A histidine on a strand near the start of the chain is the landmark of this site on a eukaryotic E3 ubiquitin-protein ligase. A phenylalanine and a glutamine flank it, and a helix bearing arginines lies alongside. The binder is a miniprotein of 81 residues. All structures here are models, so every effect on binding is a prediction rather than a measurement.

The target sequence is: MRFHQSRQSLPGYYDCGTITIDYSFPSGTQRPEHPNPGQRYDGTHRTAYLPDNYEGREVLQLLRRAFDARMVFTVGTSVTSGQQNQVTWNDIHHKTSMSGGPQGFGYPDPGYLRRVKEDLAAKGIR

The starting design is: QEERERREAERAAREMLEVIGIPESEYVLLPESRKLTAADWAKMEFNPYGEPKYEFIFKLKDGKTGYVYAYEDGSISYEER

Predicted structure:
């Protein structure tokens, strides 16, 4: 998990910079908690964006804890492609675009930081 | 001027650790921290943020090592190894 802090602002957060999160999840063999134990899955790299303000930094620290607890990703069927044995988000919503609003997985999205904290709380991350 | 630039980059690096939730009591800056050269960049794999100017190395309380890179544009990155 890598973090990058820059001065560029996100839509809807013009008074602060941006935190970029780079997740790396290696290839592996599915464990008993996964849908198809013993089968392989390919690793992934994912990028996500947060505003570099108080609430964005709060979410960042929660996401770091969630990643260390192996709660950010899981293996399942991709809702986009329908392919099995894919690394997927584990019901913790991320903004993977800087723009495009809610439909584009991006900003602006004025309820997002509250909602992702609720996602994290549902996993026991506070 | 170079000493001032390094000191400012180090301050930003320490702030980055605080931003990600690592308080000052949980890390120590290592003396291997340094200004990077073209030979160092040649050894680096793809880096989407460009060529870093400084590398700050921190020993963490949990035994991990934190690497902070300061870039010419003033941006900062952090990774653990």
């Amino acid at each position: 998990m890598r973090f990058h802090q820059s001065r560029q602002s996100l839509p809807g957060y013009y008074d602060c910079g941006t935190i970029t999160i780079d997740y790396s999840f290696p290839s592996g063999t599915q464990r008993p908690e996964h849908p198809n134990p013993g089968q392989r899955y390919d690793g992934t790299h994912r990028t996500a964006y947060l505003p570099d303000n108080y609430e964005g930094r709060e979410v960042l620290q929660l996401l770091r804890r969630a990643f260390d607890a192996r709660m950010v990703f899981t293996v399942g069927t991709s809702v986009t492609s329908g392919q099995q044995n894919q690394v997927t988000w584990n019901d913790i919503h991320h903004k993977t675009s800087m723009s495009g609003g809610p439909q584009g997985f991006g900003y602006p999205d004025p309820g997002y930081l509250r909602r992702v904290k609720e996602d994290l709380a549902a996993k026991g991350i506070r | 001027q170079e000493e001032r630039e390094r000191r400012e980059a180090e301050r930003a690096a320490r702030e980055m650790l605080e931003v990600i939730g690592i308080p000052e009591s949980e890390y120590v800056l290592l003396p291997e921290s340094r200004k990077l050269t073209a030979a160092d960049w040649a050894k680096m794999e793809f880096n989407p943020y460009g060529e870093p100017k400084y590398e700050f190395i921190f020993k963490l309380k949990d035994g991990k090592t934190g690497y902070v890179y300061a870039y010419e544009d003033g941006s900062i990155s952090y990774e653990e190894r």

Initially, the binder's fourth strand pairs with the target strand carrying Phe3, His4 and Gln5, while its first helix rests against Phe3, Gln5 and Arg57. Each round introduces a mutation into the incumbent, the best design so far, and is judged against it.

The first round, Ile20Leu, leaves predicted binding unchanged. In the binder's first helix, leucine keeps isoleucine's contact with the target's Phe3 and also reaches Leu60, while binder Ile22 slips away from target Arg64. Either hydrophobic shape seems to suit this patch, and Ile20 stays.

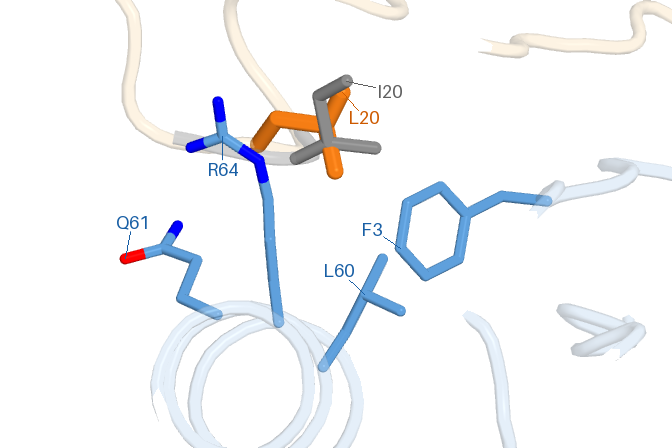
Ile20Leu near target Phe3, Leu60, Gln61 and Arg64, with the old side chain gray, the new one orange and target residues blue, as in all close-ups. Here and below, any dashes link polar atoms that lie close in one sampled model; some don't hold up in repeat predictions, and the text doesn't count them.

With Val19Gln, the design is predicted to bind more weakly. Like valine, glutamine lies against the target's Arg57 and keeps a backbone hydrogen bond to Gln61, and it adds a hydrogen bond to Gln5. That bond may not repay the cost of fitting a longer, polar side chain into this helix position, so valine is kept.

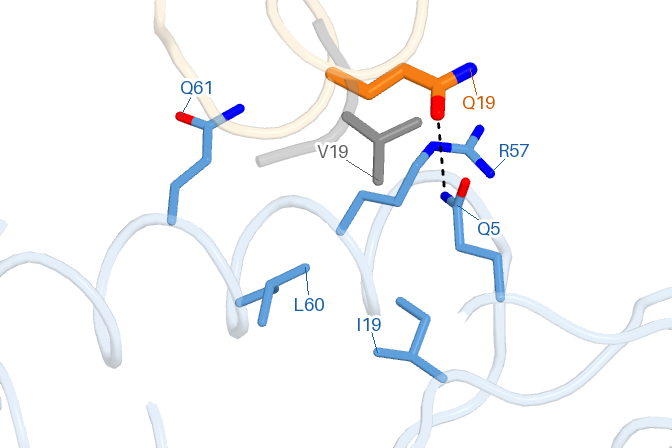
Val19Gln among target Gln5, Ile19, Arg57, Leu60 and Gln61.

Asn47Tyr makes no appreciable difference to predicted binding. The asparagine, in a binder loop, only grazes the target's Arg2, and tyrosine finds no lasting partner. The position appears peripheral, and the incumbent stands.

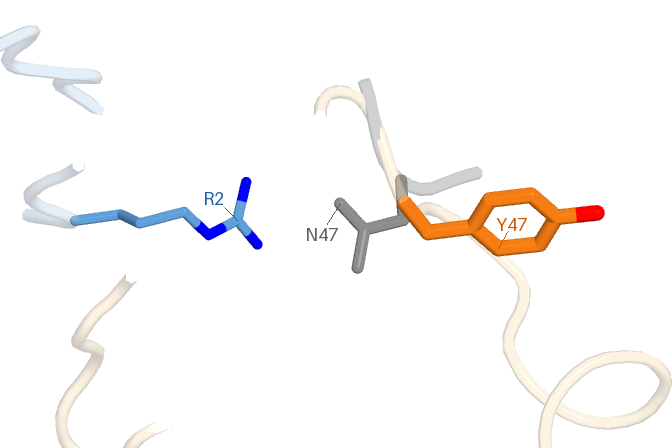
Asn47Tyr beside target Arg2.

Ser75Val is expected to give a weaker binder and is set aside. On the binder's fourth strand, serine hydrogen-bonds to the target's His4 and touches both His4 and Ser6. Valine still touches His4 but has no side-chain group for hydrogen bonding, which probably makes it a poor match for these polar neighbors.

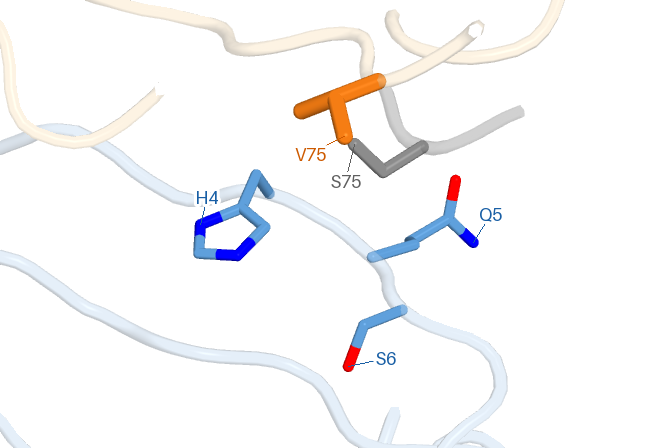
Ser75Val opposite target His4, Gln5 and Ser6.

Lys64Arg, on the binder's third strand, improves predicted binding. Lysine scarcely reaches the target's Asp68, whereas arginine forms a salt bridge with it, despite approaching the like charge of the target's own Arg64. Contacts also shift around the target's His4 and Arg2, but the broad guanidinium group pairing with the aspartate is the likeliest source of the gain. This design becomes the incumbent.

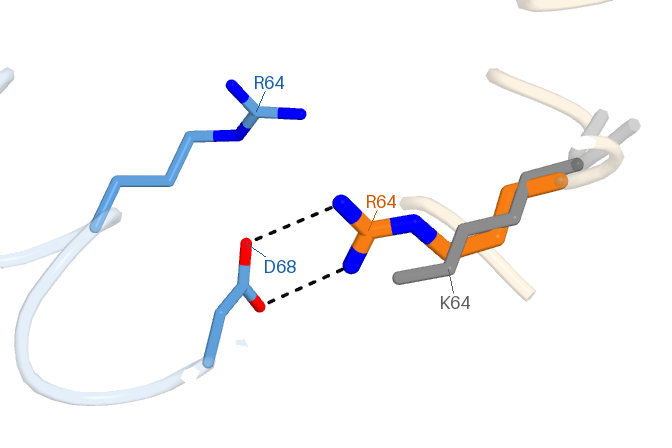
Lys64Arg with target Arg64 and Asp68.

After Ile76Thr, predicted binding is about the same. Both residues, on the binder's fourth strand, hydrogen-bond through their backbone to the target's His4 and Gln5, which requires no particular side chain. Binder Glu15 gains a hydrogen bond to target Gln5 and a salt bridge to Arg57, but also nears the negative Asp52. The mutation is not adopted in this round.

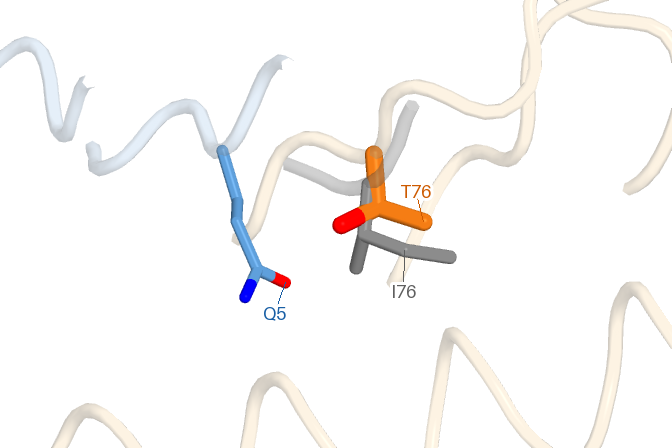
Ile76Thr next to target Gln5.

Val19Leu reduces predicted binding. Leucine preserves valine's contacts with the target's Arg57 and Gln61 and extends to Leu60, but binder Met16 loses its hold on target Phe3. Since glutamine also fares worse here, the likely constraint is size, and the compact valine remains.

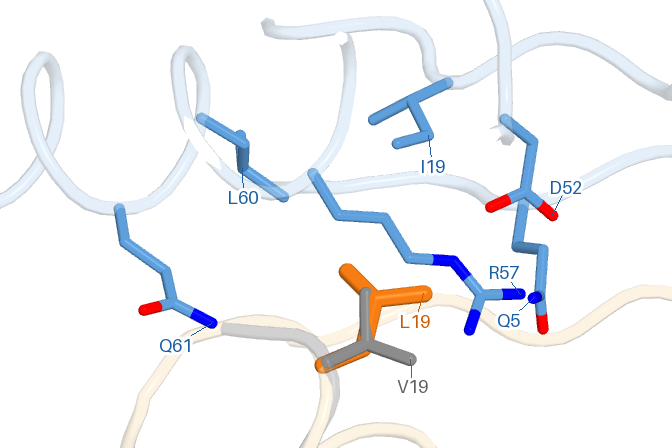
Val19Leu surrounded by target Gln5, Ile19, Asp52, Arg57, Leu60 and Gln61.

Predicted binding is unchanged by Glu15Lys. In the incumbent, this glutamate of the first helix has no persistent contact with the target, and lysine makes none either. The charge reversal therefore seems to have little to disturb, and Glu15 is retained.

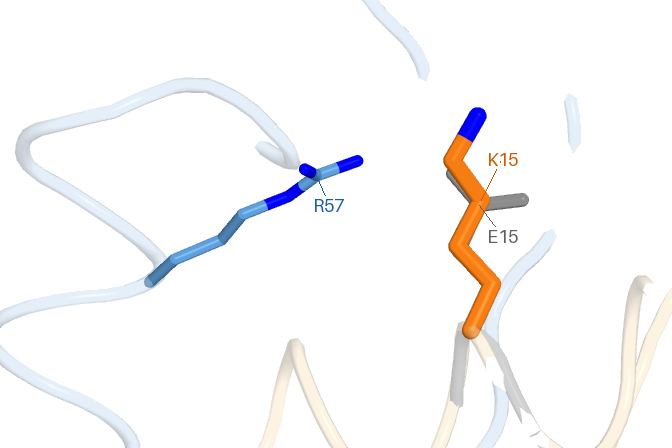
Glu15Lys near target Arg57.

The Glu80Lys variant is predicted to bind more weakly. Glutamate, at the end of the binder's fourth strand, forms a salt bridge with the target's Arg64, although it also sits near Asp68. Lysine engages neither, and the bridge from binder Arg64 to target Asp68 disappears too. The acid apparently supports a small network of alternating charges, and it stays in place.

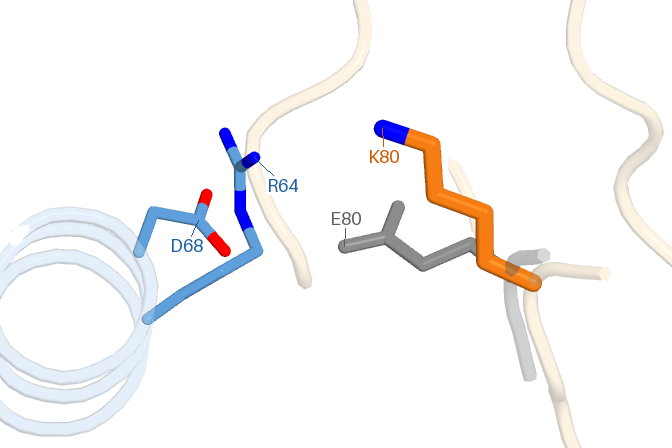
Glu80Lys with target Arg64 and Asp68.

Ser77Ala is expected to bind about as well as the incumbent and does not replace it. Serine rests against the target's His4, while alanine only brushes Phe3 and His4. Binder Tyr49 loses its hydrogen bond to target Asp22, but binder Phe46 and Pro48 settle against His4, perhaps compensating.

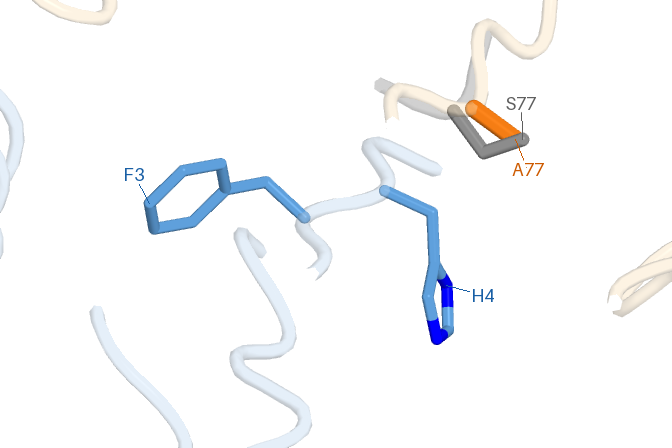
Ser77Ala facing target Phe3 and His4.

Tyr49Phe lowers predicted binding and is discarded. In this binder loop, either ring lies against the target's His4, but only tyrosine can hydrogen-bond to Asp22. With no other contact changing, the hydroxyl is the probable reason, although the previous round suggests that its bond can be traded for other contacts.

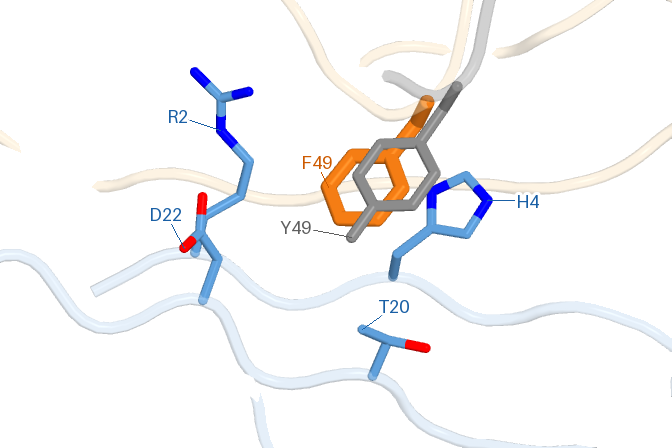
Tyr49Phe among target Arg2, His4, Thr20 and Asp22.

A weaker binder is also expected from Gly21Gln. Glycine, in the loop after the binder's first helix, hardly meets the target's Gln61, whereas glutamine makes full contact with it. The contacts do not explain the loss; the turn may need a backbone geometry that glycine adopts most easily. Glycine is kept.

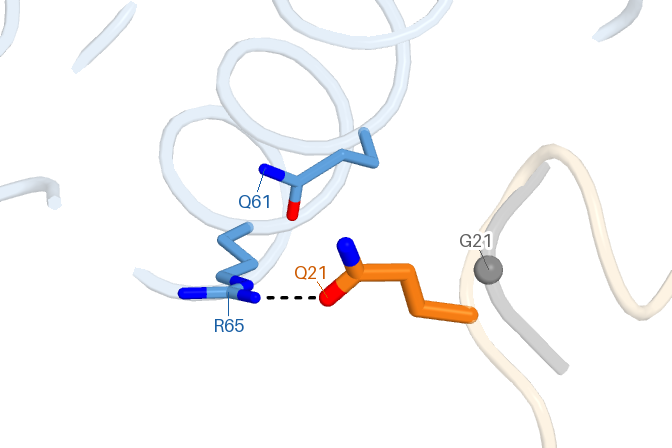
Gly21Gln near target Gln61 and Arg65.

Ser75Asn leaves predicted binding where it was. Asparagine gives up serine's hydrogen bond to the target's His4, but touches Ser6 and bonds to the backbone of Arg7. Set beside the valine result, this suggests that the position needs a hydrogen-bonding side chain more than a specific partner. The incumbent keeps its serine.

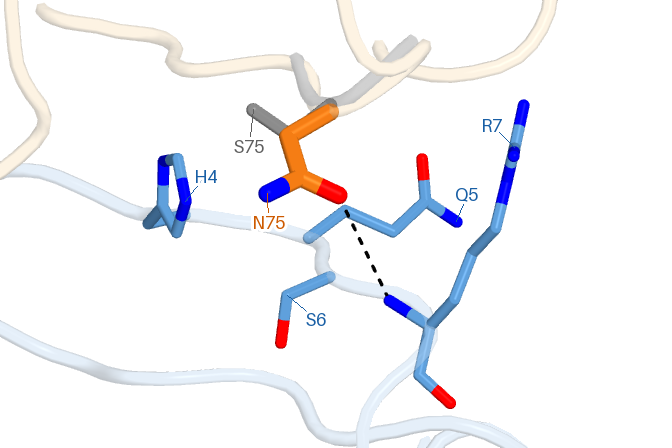
Ser75Asn opposite target His4, Gln5, Ser6 and Arg7.

With Ser77Thr, predicted binding again holds steady. Threonine leans on the target's His4 as serine does, while neighboring contacts are reshuffled. Serine, alanine and threonine thus seem interchangeable on this part of the strand, and Ser77 remains.

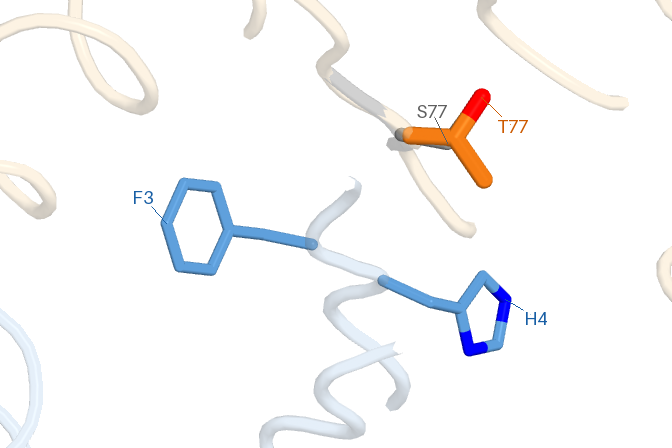
Ser77Thr facing target Phe3 and His4.

The Tyr78Met design is predicted to bind more tightly. Methionine maintains the strand's backbone pairing with the target's Phe3 but lacks tyrosine's side-chain contact with that ring. Meanwhile, binder Ile20 meets target Arg64, binder Ser75 meets Ser6, and binder Glu80 moves away from the repulsive Asp68. A slimmer, flexible side chain may let the surfaces settle together, though the contacts give no definite cause. Met78 joins Arg64 in the incumbent.

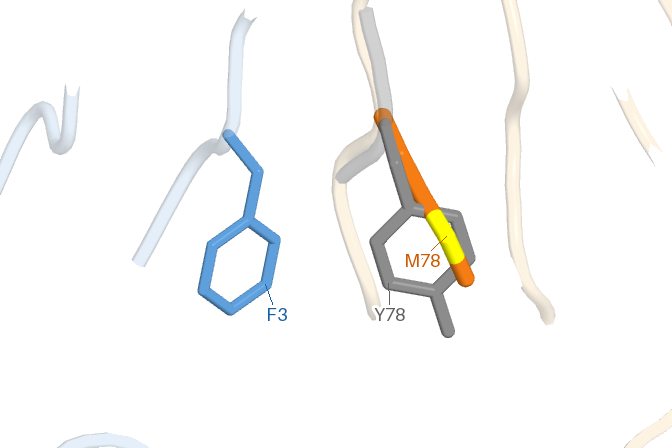
Tyr78Met beside target Phe3.

Made on this new background, Ile76Thr is expected to yield a stronger binder and is carried forward. Threonine preserves the backbone pairing with the target's Gln5 but loses the bond to His4. Binder Met16 now touches His4, and binder Glu15 hydrogen-bonds to Gln5 while approaching Asp52. Those Glu15 changes also accompanied the earlier, neutral test, so they cannot alone account for the gain. The benefit appears to depend on Met78, the only sequence difference between the two tests.

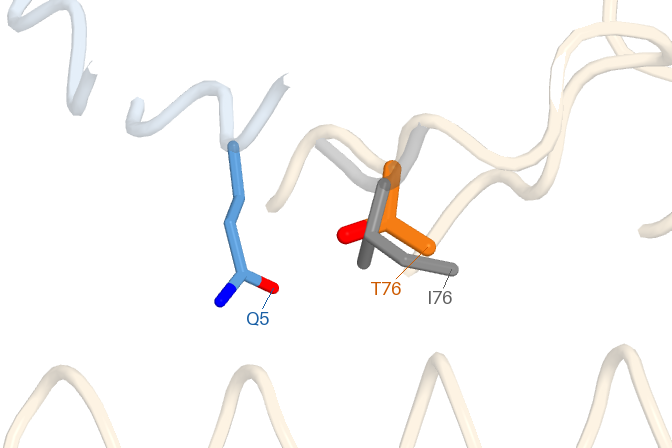
Ile76Thr, in the design carrying Met78, next to target Gln5.

The best design overall combines Lys64Arg, Tyr78Met and Ile76Thr. It is predicted to bind far more tightly than the starting design, and its interface is modeled with confidence.

Its sequence is: QEERERREAERAAREMLEVIGIPESEYVLLPESRKLTAADWAKMEFNPYGEPKYEFIFKLKDGRTGYVYAYEDGSTSMEER

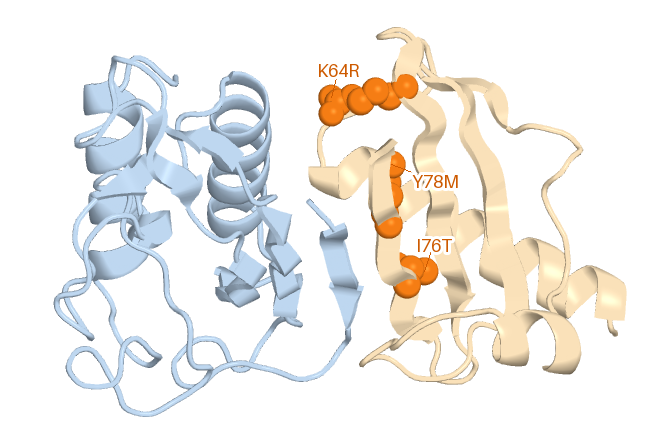
The whole final complex, with the target pale blue, the binder pale orange and the side chains that differ from the start as orange spheres.

For this target, the predictions favor a binder strand that pairs with Phe3 and Gln5 through the backbone at positions 78 and 76, preferably methionine together with threonine. Around the target's His4, they favor a small hydrogen-bonding residue at binder position 75, a small one at 77, and Tyr49 with its hydroxyl directed toward Asp22. The binder's helix supplies the hydrophobic contact, with Met16 and isoleucine or leucine at 20 against Phe3, and a compact Val19 against Arg57. Complementary charges complete the modeled interface: binder Arg64 pairs with target Asp68, binder Glu80 and Asp62 with target Arg64, and binder Glu79 with target Arg2. Binder Glu15 also reaches Arg57 and Gln5 in the final design, although its charge made little difference when tested earlier.

The predictions argue against longer side chains at binder position 19, glutamine in place of Gly21, removal of the Tyr49 hydroxyl, nonpolar valine at 75 and a positive charge at 80. They also show that an added contact need not help, and that a neutral mutation can become favorable once a nearby residue has changed.